The surface this antibody Fv covers on its target, a bacterial GIY-YIG nuclease family protein, runs from one helix across a stretch of β-strands to a second helix. The first helix mixes glutamates with hydrophobic side chains, the strands present valines among charged residues, and the second helix sets arginines beside a nonpolar patch.

Target sequence: MSDWTVYIIRCSDDSYYTGITTDVERRFEQHLSGKGAKYFYGRSPVEVVYTEYCENRSLASRREAQIKGLDRAQKIRLFSLPS

Starting Fv: VH: QVQLQQSDAELVKPGASVKISCKASGYTFILHAIHWAKQKPEQGLEWIGYIAPRSGATKYNEKFKGKATLTADKSSSTAYMQLNSLTSEDSAVYFCKRKDIDHWGQGTTLTVSS VL: DIQMTQSPASLSVSVGETVTITCRASENIDGLLAWYQQKQGKSPQLLVYAADYLEDGVPSRFSGSGSGTQYSLKINSLQSEDFGSYYCQHIYKLPLTFGGGTRLEIK

Structure prediction before any mutation:
Amino acid sequence: MSDWTVYIIRCSDDSYYTGITTDVERRFEQHLSGKGAKYFYGRSPVEVVYTEYCENRSLASRREAQIKGLDRAQKIRLFSLPS
Amino acid sequence: QVQLQQSDAELVKPGASVKISCKASGYTFILHAIHWAKQKPEQGLEWIGYIAPRSGATKYNEKFKGKATLTADKSSSTAYMQLNSLTSEDSAVYFCKRKDIDHWGQGTTLTVSS
Amino acid sequence: DIQMTQSPASLSVSVGETVTITCRASENIDGLLAWYQQKQGKSPQLLVYAADYLEDGVPSRFSGSGSGTQYSLKINSLQSEDFGSYYCQHIYKLPLTFGGGTRLEIK
């Protein structure tokens, strides 16, 4: 049974990237090594600042879309909530 | 549980260098930057910079460029801060922390005394 | 860099009083401000995140407010364990600067 995670990465240019994966560490390595999203061709991942568990890919994709619709301040507020 | 264990207090002479360590446990070290802050006894906190442990990338507060050098060793899950050309102005408590959760190291007191 | 002006620098008050500490940012930080409490000899502890979110375990007598460039931390009915130092920090952009701090002492 694969667990899906919606995540936010802070980037080297202080921007935030939202994605989904079944393995955050593997995906982070992929982004860093140039085997991930094109977003990281001009910037590198610095840290994971947010994770959210989702039961399946469909729910994760919907949550990803919601988070991508947030502006920078709204994203920062999102991951400032208690863990 | 997340822990950030810092090295012991240091008493050093002006002009020397010191290297403060911050050993992380209880989480995946390469996924989270280590941030550093300085606190003088009667003054506020100052953000020094961060290190991204996987890539070795750093970012510094301009005030601390040339004073502080941040490094990390992935194999030991330890971040380091080296402070050079020490003066009495460098006497402070230095903290490491993760930004995404409120978890601070216990602090390392540096005393620079002639 | 965004400068944080925190006031007052120190305050002598009695248990049961209400205290307000303020931070002013040199530019809009969009509510992205944290408040910390620090006991002598200890590391800072988060009280309030994103201007008005109380961290888990923080008593409800603490509250944060503000927007734009003006922010406040309020402590209602101050308790003996509330004495110590308080700091604001903006989390809007690097560098993440702190206010100068407020020392809260027993009168």

Binder residues are marked HC (heavy chain) or LC (light chain), unmarked residues belong to the target, and numbering is sequential along each chain. At the start, the HC loops cover Glu25, Phe28, Glu29 and Leu32 on the first helix and the strand from Val46 to Val49, while the LC lies mainly along the second helix, from Arg72 to Ser80. All structures and outcomes here are computed from models of the interface, not measured. Each candidate is compared with the parent sequence, the best design up to that point.

The first candidate combines HC Thr28Val with LC Gly31Lys, and predicted affinity is essentially unchanged. In CDR-H1, valine rests against Glu25 as the similarly shaped threonine does. In CDR-L1, lysine only grazes Arg77, like the glycine before it. Neither edit is kept.

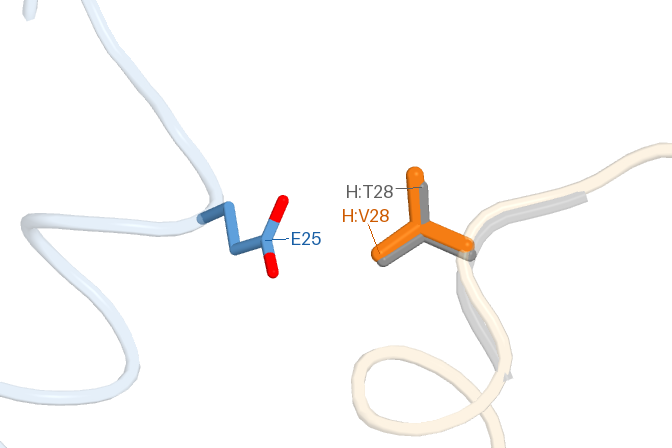
HC Thr28Val beside Glu25, with the old side chain in gray, the new one in orange and the target in blue. Only one of the repeated predictions is pictured each time, with dashes for its possible hydrogen bonds; a bond that most other predictions lack is treated as absent in the text.

HC Lys99Trp together with LC Glu55Leu is favored by the calculation. At HC 99 in CDR-H3, both side chains make only glancing contact with Arg10 and Glu47. In CDR-L2, the glutamate has no stable partner, whereas the leucine lies against Pro82. That nonpolar contact may help, as may removing a positive charge near Arg10, but the two effects cannot be separated. Both edits enter the parent sequence.

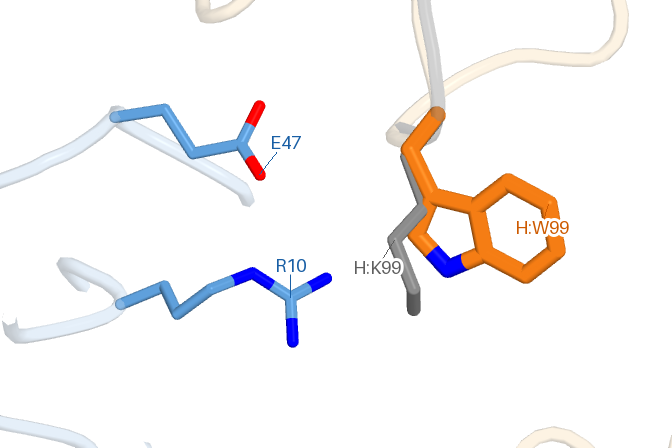
HC Lys99Trp with target residues Arg10 and Glu47.

With LC Ile91Tyr and LC Tyr92Asp, both in CDR-L3, predicted affinity is lower. LC Tyr91 keeps the isoleucine's contact with Ile76 and also reaches Ser80, while LC Asp92 retains a backbone hydrogen bond to Arg72 and adds a salt bridge to it. Elsewhere, LC Tyr53 loses Leu81 and LC Leu94 loses Asp14. These losses may outweigh the local gains, and the pair is dropped.

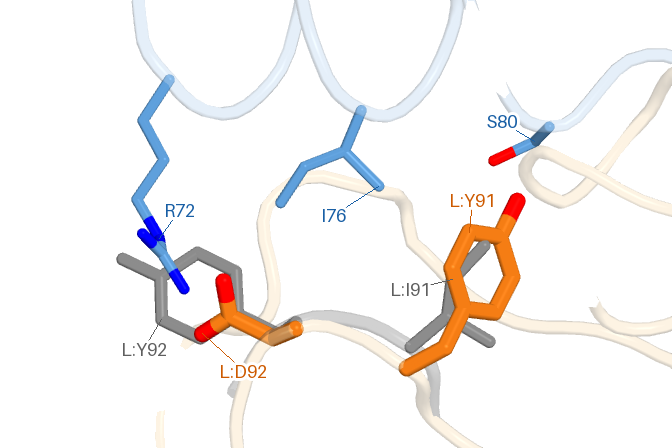
LC Ile91Tyr and LC Tyr92Asp with Arg72, Ile76 and Ser80.

LC Ile91Gly, made alone, is disfavored. Isoleucine sits against Ile76, which glycine scarcely reaches. The likely cost is lost hydrophobic packing, perhaps with a looser loop, so LC Ile91 stays.

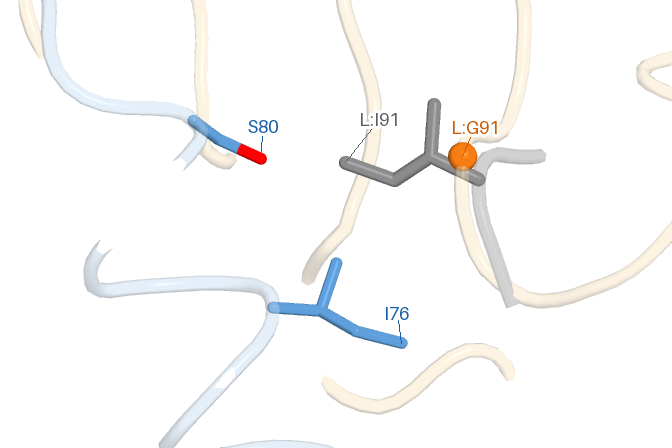
LC Ile91Gly near Ile76 and Ser80.

LC Gly31Ala leaves predicted affinity about where it was. The added methyl group in CDR-L1 makes no more of the marginal contact with Arg77 than glycine does, and the parent sequence stands.

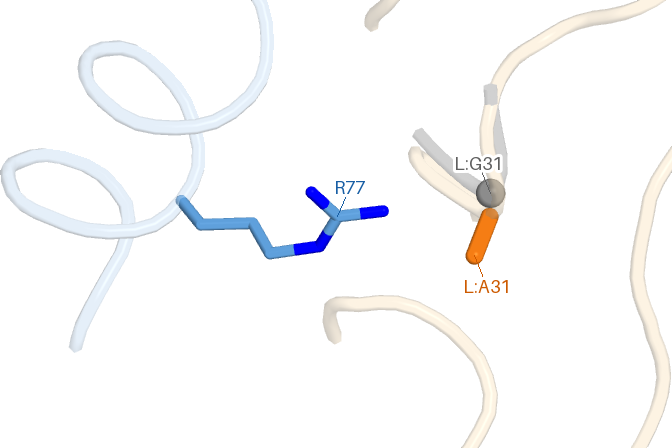
LC Gly31Ala next to Arg77.

HC Asp100Tyr gives higher predicted affinity. The CDR-H3 aspartate touches Val49 but holds its negative charge close to Glu47. Tyrosine keeps Val49, extends to Ile76 and Phe79, and hydrogen bonds to Tyr16. It plausibly both relieves repulsion and fills a hydrophobic site between strand and helix, with a partner for its hydroxyl. The gain comes despite the loss of some LC contacts, including that of LC Leu55 with Pro82. The edit is carried forward.

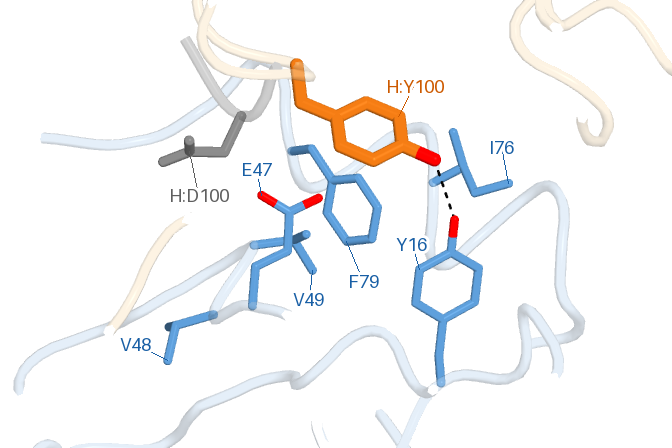
HC Asp100Tyr among Tyr16, Glu47, Val49, Ile76 and Phe79.

For HC Ala52Arg, predicted affinity is far lower. The small CDR-H2 alanine lies against Val46, while the arginine cannot be placed reliably in the model. A long, charged side chain may simply lack room here, though there are no dependable contacts to confirm it. Alanine is retained.

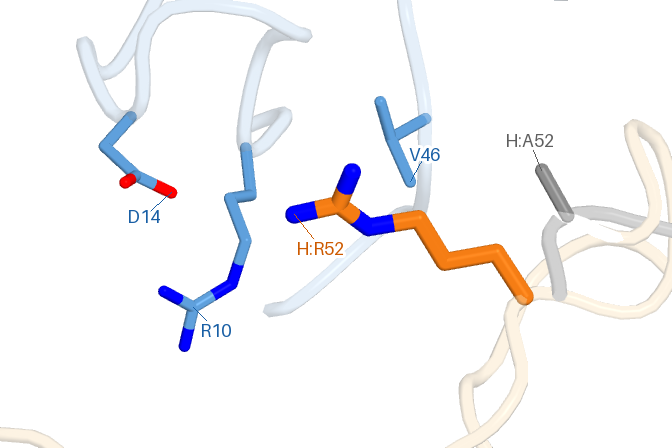
HC Ala52Arg with Arg10, Asp14 and Val46.

The next candidate, LC Leu94Ser, is disfavored by the calculation. In the parent sequence this CDR-L3 leucine only brushes Arg10 and Asp14, whereas serine hydrogen bonds to Asp14 through both backbone and side chain. Its loop neighbors gain contacts too, but LC Leu32 loses Ala73, and the framework residue LC Tyr49 loses its hydrogen bond to the Ile76 backbone and its packing against Arg77. The new polar bonds, which must compete with water, apparently do not repay a poorer fit along the helix. The edit is set aside.

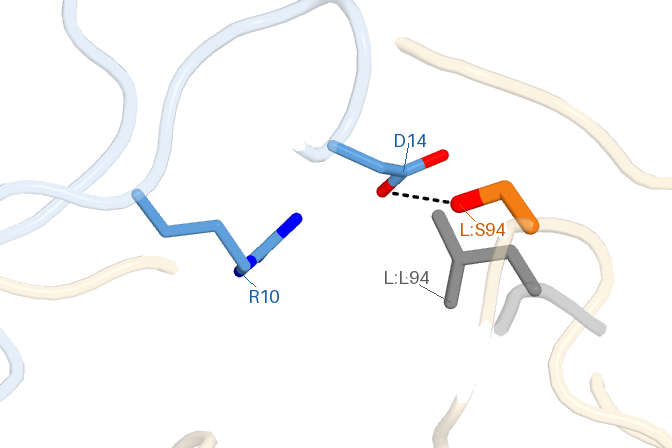
LC Leu94Ser beside Arg10 and Asp14.

LC Ala50Gln makes no appreciable difference to predicted affinity. The CDR-L2 alanine already contacts Arg77 and bonds to it through its own backbone. Glutamine forms hydrogen bonds with the side chains and backbones of Arg77 and Ser80, but the bonds from HC Tyr100 to Tyr16 and from LC Tyr49 to Ile76 disappear. This looks like an even trade, and the edit is not adopted.

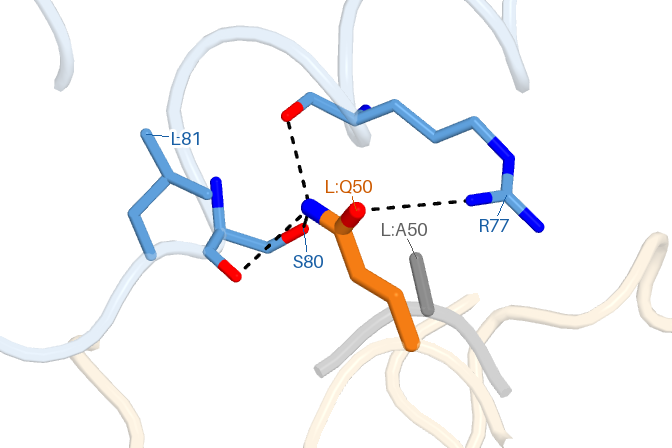
LC Ala50Gln with Arg77, Ser80 and Leu81.

Pairing LC Gly31Ile with LC Tyr53Val lowers predicted affinity. The isoleucine makes real contact with Arg77 where glycine hardly did. In CDR-L2, however, valine gives up the tyrosine's contact with Leu81 and merely skims Arg77. Since other edits at LC 31 are tolerated, loss of the ring is the likelier cause, although no candidate isolates it. Neither edit is kept.

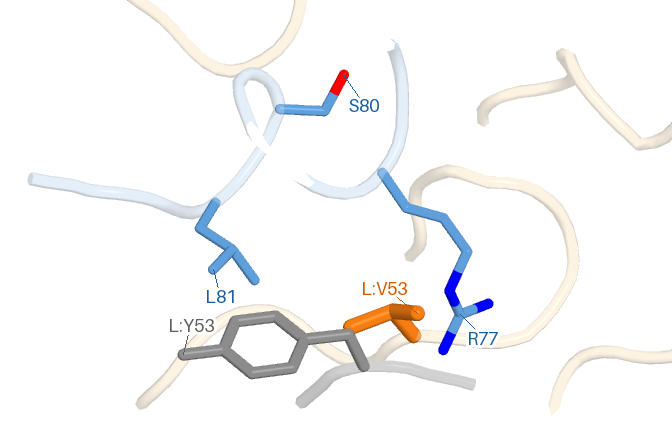
LC Tyr53Val near Arg77, Ser80 and Leu81.

HC Ala33Gln with HC Tyr50Asn is strongly disfavored. Glutamine in CDR-H1 preserves the alanine's packing and backbone hydrogen bond with Glu47. In CDR-H2, the tyrosine lies against Arg10 and Val46, while asparagine finds no lasting contact. Nearby, HC Ala52 loses Val46, HC Ser55 loses Leu32, and HC Lys59 comes close to the like-charged Arg10. The pattern suggests that the ring helps seat CDR-H2, though the bulkier glutamine could also disturb it. The parent sequence is unchanged.

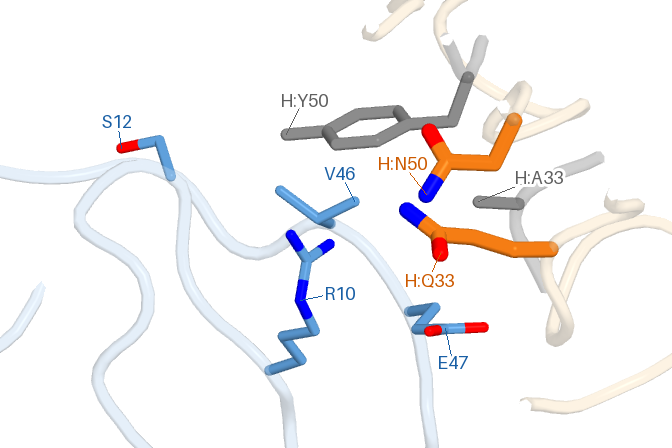
HC Ala33Gln and HC Tyr50Asn with Arg10, Ser12, Val46 and Glu47.

LC Leu32Phe brings a large drop in predicted affinity. The CDR-L1 leucine fits against Ala73 and Ile76, and phenylalanine keeps both while adding Arg72. Yet LC Ile91 loses Ile76, and LC Tyr49 loses Arg77 and its bond to the Ile76 backbone. The larger, rigid ring seems to displace its neighbors from the helix, so leucine stays.

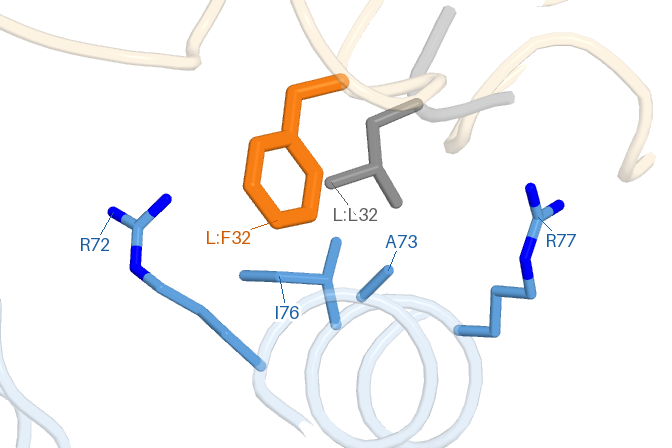
LC Leu32Phe against Arg72, Ala73, Ile76 and Arg77.

With HC Leu31Ser, predicted affinity is much lower. This CDR-H1 leucine nestles among Glu25, Phe28 and Val48, and its backbone pairs with that of Val48. Serine keeps the backbone bond and adds a hydrogen bond to Glu25, but forfeits the packing. A small polar group appears to be a poor substitute for a hydrophobic one spanning helix and strand, and the edit is discarded.

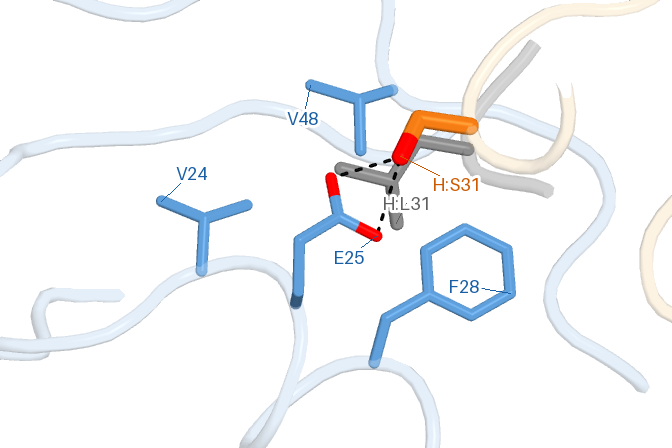
HC Leu31Ser among Val24, Glu25, Phe28 and Val48.

A candidate carrying HC Arg54Ile and LC Leu32Phe is heavily disfavored by the calculation. In CDR-H2, isoleucine keeps the arginine's contacts with Glu29 and Leu32 on the target and adds Phe28, but cannot form the salt bridge to Glu29. LC Tyr49 suffers the same losses as with LC Leu32Phe alone. Because that edit is already very costly, the effect of HC Arg54Ile remains unresolved. Both are dropped.

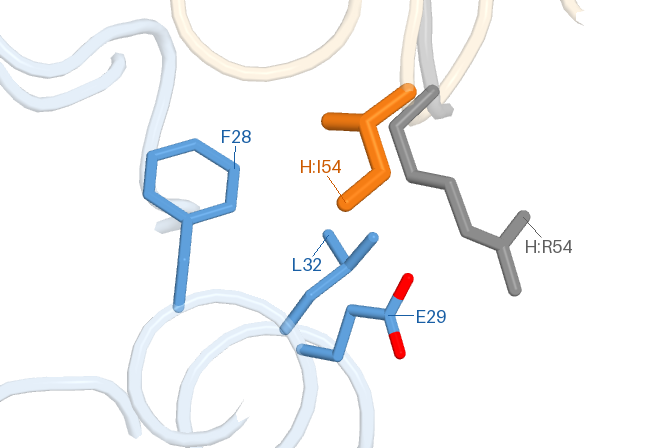
HC Arg54Ile with target residues Phe28, Glu29 and Leu32.

HC Tyr100Thr plus LC Asp30Lys yields lower predicted affinity. Threonine still touches Val49 but falls short of Tyr16, Ile76 and Phe79. In CDR-L1, lysine keeps the aspartate's contact with Ala73 and gains a backbone hydrogen bond to Arg77. As threonine is also uncharged, the result suggests that tyrosine does more than remove a charge, although a lysine beside this arginine-bearing helix may share the blame. Neither edit is adopted.

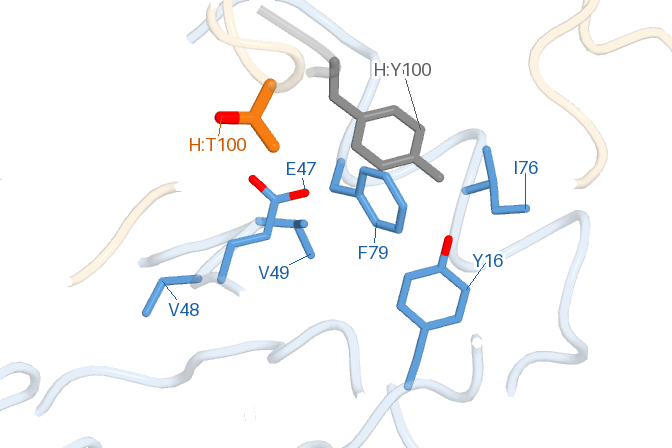
HC Tyr100Thr among Tyr16, Glu47, Val49, Ile76 and Phe79.

The best design overall carries HC Lys99Trp, HC Asp100Tyr and LC Glu55Leu. Its predicted affinity is far higher than that of the starting Fv, and its interface is modelled with confidence.

Final Fv: VH: QVQLQQSDAELVKPGASVKISCKASGYTFILHAIHWAKQKPEQGLEWIGYIAPRSGATKYNEKFKGKATLTADKSSSTAYMQLNSLTSEDSAVYFCKRWYIDHWGQGTTLTVSS VL: DIQMTQSPASLSVSVGETVTITCRASENIDGLLAWYQQKQGKSPQLLVYAADYLLDGVPSRFSGSGSGTQYSLKINSLQSEDFGSYYCQHIYKLPLTFGGGTRLEIK

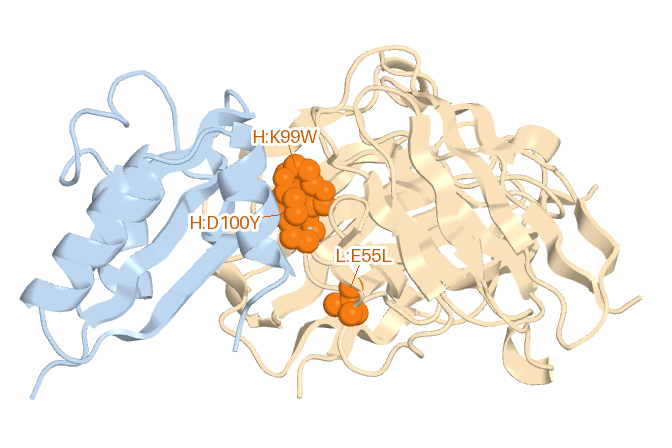
The whole final complex, with the target in pale blue, the binder in pale orange and the side chains that differ from the start as orange spheres.

On this target, the predictions favor well-fitted hydrophobic contact over added polar bonds. The clearest gain is a tyrosine at HC 100, reaching Val49, Ile76 and Phe79 and bonding to Tyr16. HC Trp99 and LC Leu55 are favored as a pair, though only the tryptophan, against Arg10, is in steady contact in the final model. Single edits support keeping leucine at HC 31 against Phe28 and Val48, a small residue at HC 52 against Val46, and the aliphatic LC Leu32 and LC Ile91 around Ile76. Leucine is also preferred to serine at LC 94. Paired edits point, less firmly, to aromatic rings at HC 50 and LC 53, while HC 28, LC 31 and LC 50 tolerate some change without benefit.

The calculation argues against an acid at HC 100 beside Glu47, extra bulk at HC 52 or LC 32, and trading nonpolar packing for a hydrogen bond. A new contact is most likely to be favored when it leaves its neighbors seated, especially LC Tyr49 along the second helix and CDR-H2 over Val46.